The target was antibiotic biosynthesis monooxygenase from Actinomadura.

Target sequence: MALPEPPYIAVYITSILSDDLDGYDELNDQMVKLSEEQPGYLGRESLPGEGNEERVVIYWRDLESLKGWRLHPEHQVAMRAGRERYYTSYDIRVTRVEREYGFRRDPAG

Starting antibody Fv, with heavy (H:) and light (L:) chains each numbered sequentially: VH: QVQLVQSGAEVKKPGSSVKVSCKASGYTDNGFTISWVRQAPGQGLEWIGGIFFLLGIANYNAKFQGRVTITVDKSTTTAYMELSSLRSEDTAVYFCARRSIVRSEKDFTVWGQGTTVTVSS VL: DIQMTQSPSSLSASVGDRVTITCKASQSVYYYLAWYQQKPGKAPKFLIYATSSLESGVPDRFSGSGSGTDFTLTISSLQPEDFATYFCQQSASYPFTFGQGTKLEIK

The predicted pose of the binder on its target:
């Protein structure tokens, strides 16, 4: 995944799924696709979770673009469905990436 | 091609109810909402409410809260709007309109032909 | 509710004219602004979404611009088929709201 030069926003979401998941996969897929069309969307990645835990990081250019997403009317309907049916809990951490570092080893050496 | 076909014109008395249907046809998925928008003679457009087709969750303009019910029948791919306690000022053309959730075309790209509802004594 | 106010309410123009219609929102709608054209007895026709993106099949003489609260629809060289009523619509929050409309008449 190629992200722009910092700073940018990383939103960490950890959700605990309920037993009532009828329609969840379809709704989640729709919201993922909708988010990809939003200005300032940079990408997302899933993180390992255990049991009924889901973990995701979603990247945004800045807080303004994240605010646009949070206020999106169809997204708000989906968030309500999550609170009422699909999640027993969730935690959201909004972070600002100041710097990034990396290393890549060449396969042959 | 996605098309929205609405039920025919209605003439109603004050105090009664009307139910308008909007059948979606063509190649579609569950990733859309159906809204109802009305236009009184010589007037602008007024959003009444809309419904998430997959979830069946409706949202209403507060002006109509308590008088309108929007529902879907997934098996026939049809949305319905029922407006009760009709008054003469409810005389209008009622449109249904489709808004894609998952594509960059997020506003009302497809409209039904309109259903004229006339409320008179 | 977000109030959408269009200017002017009506205007007369000739074929070939450049026409500008404005739309002001009572609070920021970001880029969630669409434009529609409506002819008498017809359903509205979708022209522009996300402030400035033209719908497929819409002639490039139509353009949209603006951001936040102030938006503009421009027709660069008016054609006979462009005489209609135009309105803006915000989709930033429920209830979705339309401007009152601008009637464009031939002169």
């Amino acid at each position: 995944m190629a992200l722009p030069e910092p700073p940018y926003i990383a939103v960490y979401i950890t959700s605990i799924l309920s037993d009532d998941l009828d329609g969840y996969d379809e709704l989640n897929d729709q919201m993922v696709k909708l988010s990809e069309e939003q200005p300032g969307y940079l990408g997302r990645e899933s993180l390992p979770g255990e049991g009924n835990e889901e973990r995701v990081v979603i990247y945004w250019r800045d807080l303004e673009s994240l605010k646009g997403w949070r206020l999106h009317p169809e997204h708000q309907v989906a968030m309500r469905a999550g609170r009422e049916r699909y999640y027993t809990s969730y935690d959201i951490r909004v972070t600002r990436v100041e710097r990034e570092y990396g290393f890549r080893r060449d396969p042959a050496g | 091609q996605v098309q929205l076909v609405q039920s025919g014109a209605e003439v109603k008395k004050p105090g009664s109810s009307v139910k308008v249907s909007c059948k979606a046809s063509g190649y579609t998925d569950n990733g859309f909402t159906i809204s109802w928008v009305r236009q009184a003679p010589g007037q602008g457009l007024e959003w009444i409410g809309g419904i998430f087709f997959l979830l069946g969750i409706a949202n209403y303009n507060a002006k109509f809260q308590g008088r309108v019910t929007i529902t879907v029948d997934k098996s026939t791919t049809t949305a319905y709007m029922e407006l009760s306690s009709l008054r003469s000022e409810d005389t209008a053309v009622y449109f249904c309109a489709r808004r894609s959730i998952v594509r960059s075309e997020k506003d009302f790209t497809v409209w039904g032909q309109g259903t004229t509802v006339t409320v008179s004594s | 509710d977000i109030q959408m106010t269009q200017s002017p309410s009506s205007l007369s123009a000739s074929v070939g004219d450049r026409v500008t219609i404005t739309c002001k929102a009572s609070q920021s709608v970001y880029y969630y602004l669409a434009w529609y054209q409506q002819k008498p007895g017809k359903a509205p026709k979708f022209l522009i979404y996300a402030t400035s993106s033209l719908e497929s099949g819409v002639p490039d003489r139509f353009s949209g611009s603006g951001s936040g609260t102030d938006f503009t629809l421009t027709i660069s060289s008016l054609q006979p088929e462009d005489f209609a009523t135009y309105f803006c619509q915000q989709s930033a929050s429920y209830p979705f709201t339309f401007g009152q409309g601008t009637k464009l008449e031939i002169k």

All structures and binding changes described here were predicted by computation, not observed in experiments.

## Round 1

The first replacements were H:I101S and L:A92I. H:Ile101 lay against target Leu34, while L:Ala92 grazed Leu71 and Pro73 (unprefixed residues are the target's). The variant was inferior by the score, so the starting design remained the parent, the best design so far. No reliable complex was predicted, perhaps because serine removed nonpolar surface or isoleucine crowded the light-chain loop.

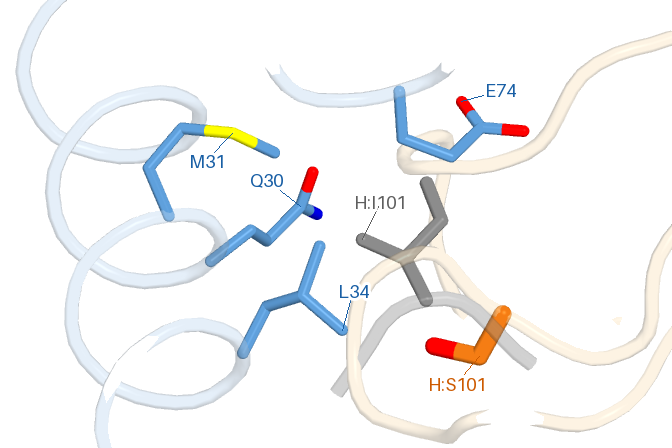
H:I101S is shown with the old side chain gray, the new one orange, and target Gln30, Met31, Leu34 and Glu74 blue. Dashes in these pictures mark polar contacts in a single prediction; the discussion ignores those that don't recur across predictions.

## Round 2

L:Y30F and L:Y94F each removed a hydroxyl. L:Tyr30 had touched Glu64 and Leu71, and L:Tyr94 had touched Pro73 and Val77. Superior by the score, the pair became the parent. L:Phe30 added Lys67 to its contacts, while L:Phe94 kept only Pro73. One or both sites probably suited a less polar ring.

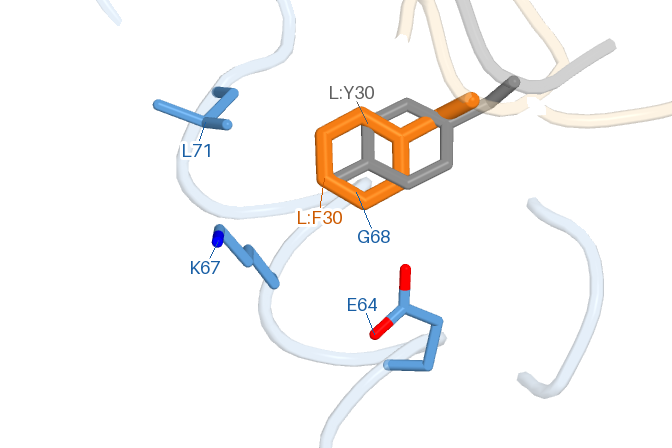
L:Y30F is shown beside target Glu64, Lys67, Gly68 and Leu71.

## Round 3

H:F52N replaced a ring resting on Leu27 and Val77, and L:F94Y restored tyrosine beside Pro73. By the model, binding was far less likely, and the binder could not be placed reliably. Since the starting design had accommodated L:Tyr94, losing the hydrophobic heavy-chain ring was the likelier cause.

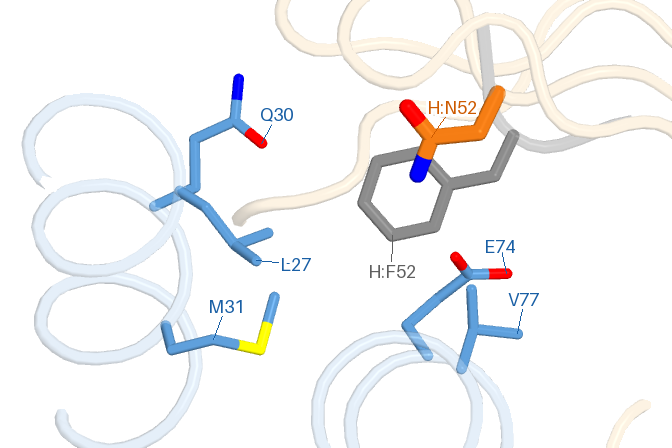
H:F52N is shown among target Leu27, Met31, Glu74 and Val77.

## Round 4

This round combined H:I101N, L:F30D and L:Y32N. In the parent, H:Ile101 touched Glu74, and L:Phe30 met Glu64, Lys67 and Leu71. L:Tyr32 lay against Gly68 and His72 and hydrogen-bonded to Gln38 and the Gly68 backbone. The result was far inferior by the score, with no dependable binding geometry. Small polar side chains presumably could not replace so much packing, and Glu64 may have repelled the aspartate.

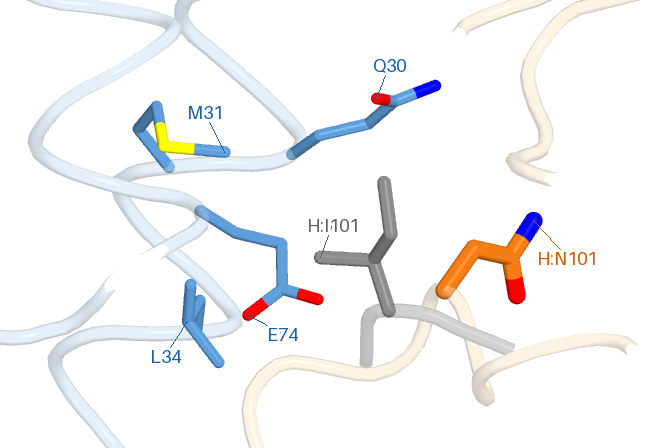
H:I101N is overlaid on the parent's pose near target Gln30, Met31, Leu34 and Glu74.

## Round 5

H:I101V shortened the side chain touching Glu74, while L:S93A altered a residue with no steady target contact. The variant was more likely to bind, by the model, and both replacements were kept. H:Val101 met Gln30 and Glu74. Elsewhere, H:Asn30 gained a backbone hydrogen bond to Gln30, H:Ser104 reached Glu37, and H:Glu105 reached Pro39. The smaller, still hydrophobic valine may have let its loop settle, although its effect was not isolated.

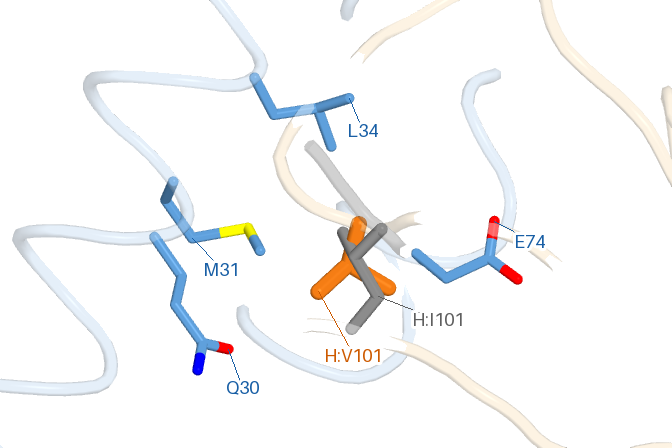
H:I101V is shown with target Gln30, Met31, Leu34 and Glu74.

## Round 6

H:T33Y, H:N59F and H:V101Y introduced aromatic rings. H:Thr33 had contacted Glu74, H:Asn59 had brushed Val77 and Arg80, and H:Val101 had met Gln30 and Glu74. By the score, this design was far inferior. It yielded no trustworthy complex, possibly because two tyrosines overfilled the space around Glu74.

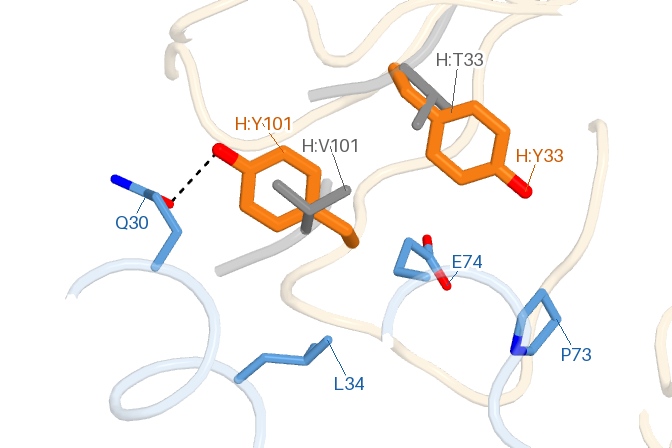
H:V101Y and H:T33Y are shown near target Gln30, Leu34, Pro73 and Glu74.

## Round 7

H:V102L enlarged a residue lying against Gln30 and Lys33, and L:F30Y returned a hydroxyl to the ring touching Glu64, Lys67 and Gly68. The model made binding far less likely and left the binder's position uncertain. L:Tyr30 had fitted the starting complex, so suspicion fell more on leucine.

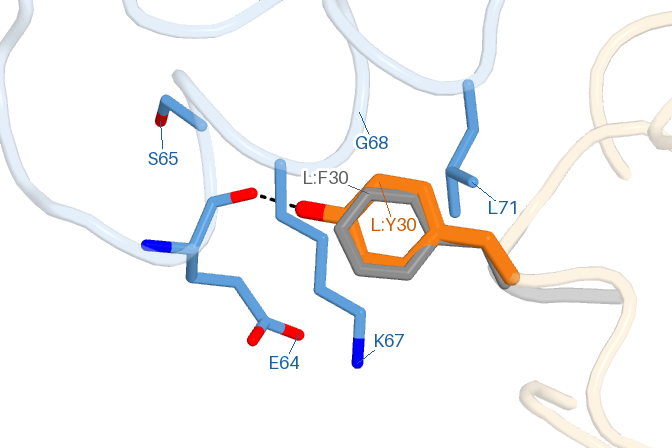
L:F30Y is shown beside target Glu64, Lys67, Gly68 and Leu71.

## Round 8

L:F94T alone removed the ring covering Pro73 and Val77. The variant was comparable by the score, and the parent was retained. L:Thr94 only grazed Pro73. H:Ile57 gained Arg80 and Ala81, and H:Ser104 hydrogen-bonded to His72, but the round 5 gains at H:Asn30, H:Ser104 and H:Glu105 disappeared. These shifts apparently balanced out.

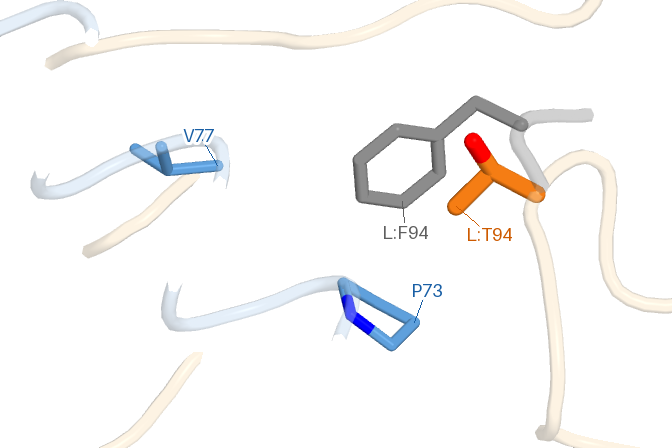
L:F94T is shown with target Pro73 and Val77.

## Round 9

H:G31A was paired with H:V102L. H:Gly31 had scarcely reached Gln30, whereas H:Val102 rested on Gln30 and Lys33. The pair proved far inferior by the score. Alanine now packed against Gln30 and leucine kept valine's partners, but contacts from H:Leu55 to Ala81, H:Ser104 to Glu37 and H:Glu105 to Pro39 were lost. Extra bulk against this helix may have displaced the loops, consistent with round 7.

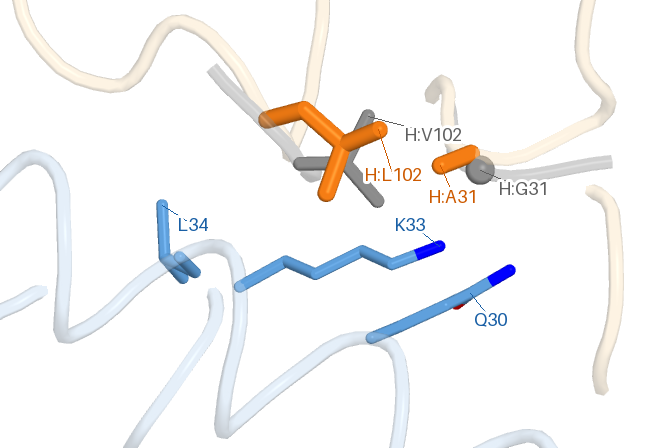
H:V102L and H:G31A are shown against target Gln30, Lys33 and Leu34.

## Round 10

H:E105R and L:Y31N changed two residues touching Pro39, while L:F94W enlarged the ring on Pro73 and Val77. Binding was less likely, by the model. H:Arg105 formed a salt bridge with Glu37, but L:Asn31 only skimmed Pro39, L:Trp94 kept just Pro73, and L:Tyr32 lost its bond to Gly68. The new charge pair seemingly could not offset such losses.

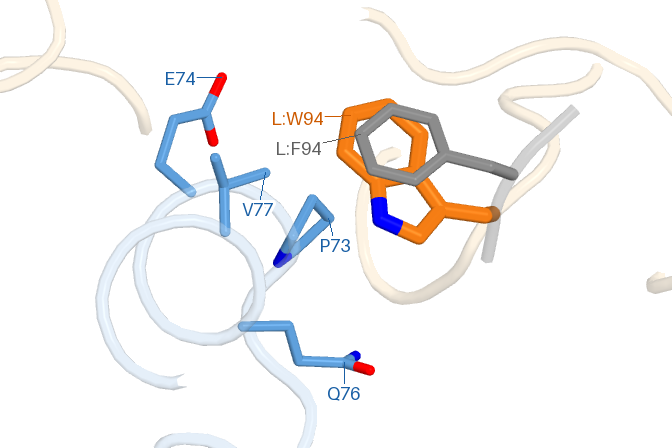
L:F94W is shown near target Pro73, Glu74, Gln76 and Val77.

## Round 11

H:R99K exchanged the arginine salt-bridged to Glu74 for another positive residue. This single replacement was far inferior by the score and gave no reliable complex. Charge alone appeared insufficient; arginine's reach and flat, hydrogen-bonding guanidinium group probably mattered.

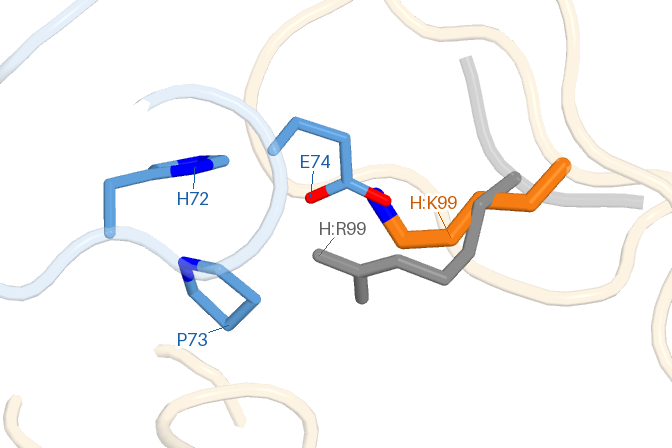
H:R99K is shown with target His72, Pro73 and Glu74.

## Round 12

L:Y32R replaced the tyrosine that lay against Gly68 and His72 and hydrogen-bonded to Gln38 and the Gly68 backbone. More likely to bind by the model, this variant became the parent. Arginine preserved both hydrogen bonds and the His72 contact, although heavy-chain contacts from H:Asn30, H:Val101 and H:Ser104 lapsed. The contacts did not explain the gain, but positive charge may have suited this acidic target.

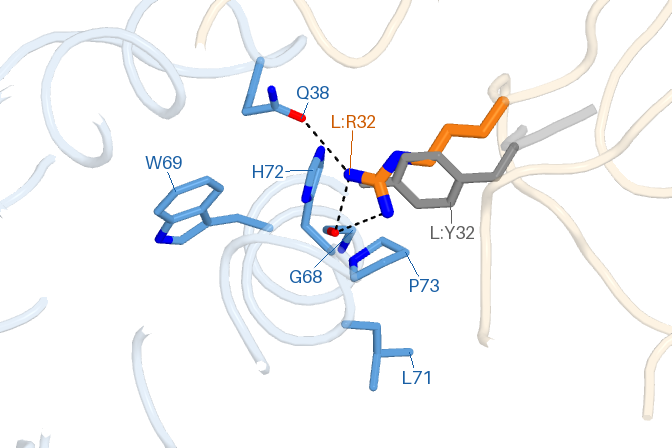
L:Y32R is shown among target Gln38, Gly68, Trp69 and His72.

## Round 13

H:L55V, H:S104P and L:T51A came together. H:Leu55 had touched Leu27 and Ala81, H:Ser104 had hydrogen-bonded to His72, and L:Thr51 had no steady target partner. By the score, the combination was far inferior. H:Val55 made only glancing contacts, H:Pro104 met Leu34 and Glu74, H:Thr33 lost Glu74, and L:Phe30 lost Gly68 and Leu71. Proline, which lacks serine's hydroxyl and restricts the backbone, may have reshaped its loop.

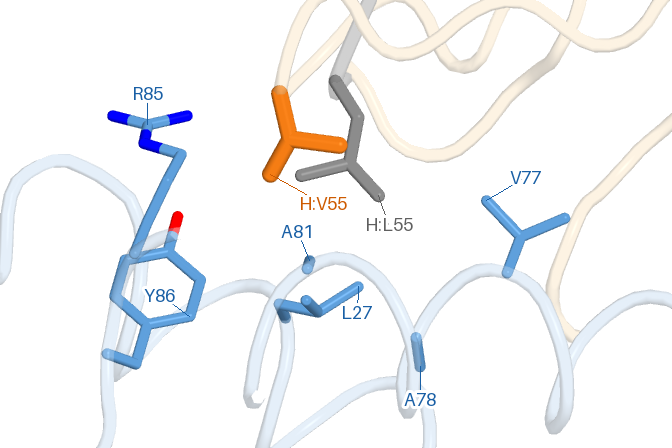
H:L55V is shown near target Leu27, Ala81, Arg85 and Tyr86.

## Round 14

H:L55V, at the contact with Leu27 and Ala81, was now joined by H:T109D and L:S91G. H:Thr109 had no steady target contact, and L:Ser91 only brushed Pro73. The design was superior by the score, and all three replacements were carried forward. H:Val55 kept both partners, H:Asp109 stayed off the interface, and L:Gly91 still brushed Pro73. H:Val101 regained Glu74 as H:Phe52 lost it. The gain had no clear source, but it suggested that valine alone had not caused the setback in round 13.

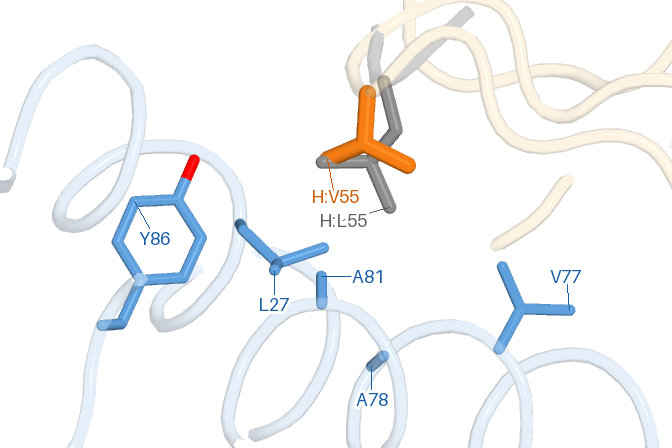
H:L55V is shown with target Leu27, Val77, Ala81 and Tyr86.

## Round 15

H:R99K was combined with L:F96Q. H:Arg99 had packed against Glu74 and formed a salt bridge with it, while L:Phe96 rested on Pro73. By the model, the variant was far less likely to bind. Lysine kept the salt bridge without the packing, glutamine made no steady contact, and L:Arg32 lost its bond to Gly68. Lysine again seemed a poor substitute, and losing the ring may have added to the cost.

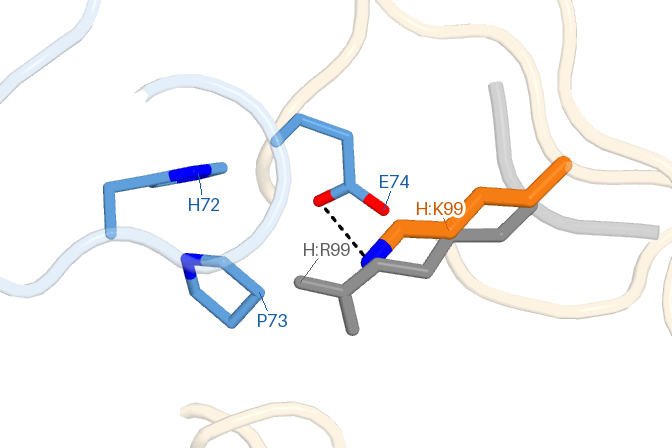
H:R99K is shown beside target His72, Pro73 and Glu74.

## Round 16

L:R32Y restored tyrosine where arginine touched His72 and hydrogen-bonded to Gln38 and the Gly68 backbone. The reversal was far inferior by the score. Tyrosine kept only the Gln38 bond, and neighboring L:Tyr31 lost its own bond to Gln38. Because tyrosine had reached Gly68 in earlier parents, the round 14 replacements may have increased the dependence on flexible arginine.

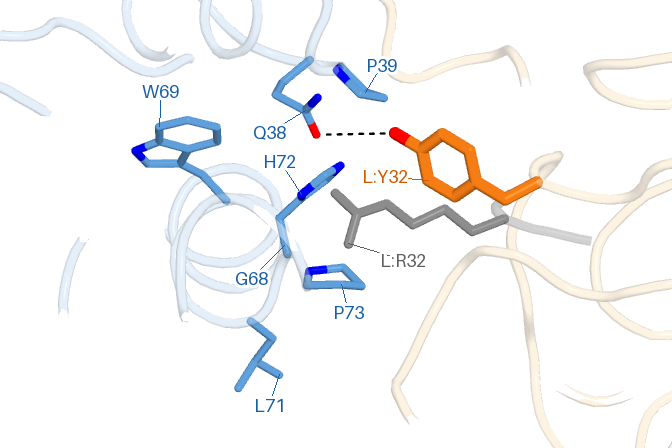
L:R32Y is shown among target Gln38, Pro39, Gly68 and His72.

## The resulting design

The round 14 design was the best overall, far superior to the start by the score. It carried H:L55V, H:I101V, H:T109D, L:Y30F, L:Y32R, L:S91G, L:S93A and L:Y94F.

Final sequence: VH: QVQLVQSGAEVKKPGSSVKVSCKASGYTDNGFTISWVRQAPGQGLEWIGGIFFLVGIANYNAKFQGRVTITVDKSTTTAYMELSSLRSEDTAVYFCARRSVVRSEKDFDVWGQGTTVTVSS VL: DIQMTQSPSSLSASVGDRVTITCKASQSVFYRLAWYQQKPGKAPKFLIYATSSLESGVPDRFSGSGSGTDFTLTISSLQPEDFATYFCQQGAAFPFTFGQGTKLEIK

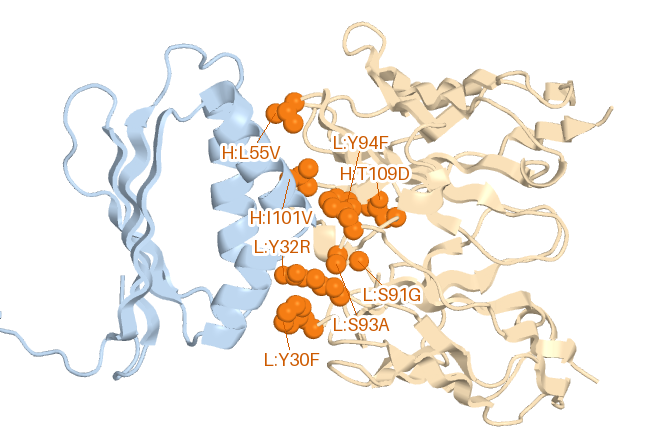
The final complex is shown with the target pale blue, the binder pale orange, and side chains differing from the start as orange spheres.

The predictions most clearly favored two arginines, each tested by a single replacement: H:Arg99 paired with Glu74, and L:Arg32 bonded to Gln38 and the Gly68 backbone.

The remaining preferences rested mostly on combined replacements and modelled contacts. They included hydrophobic cover for Leu27, Met31, Val77 and Ala81 from H:Phe52, H:Val55 and H:Ile57, with compact H:Val101 against Glu74 and H:Val102 against Gln30 and Lys33. The light chain supplied rings, with L:Phe30 on Leu71, L:Tyr31 on Pro39 and L:Phe96 on Pro73, whereas L:Phe94 could give way to threonine.

The predictions disfavored lysine in place of H:Arg99 and, less certainly, small polar residues at the main packing sites, added bulk near Gln30 and Glu74, and proline where H:Ser104 bonded to His72.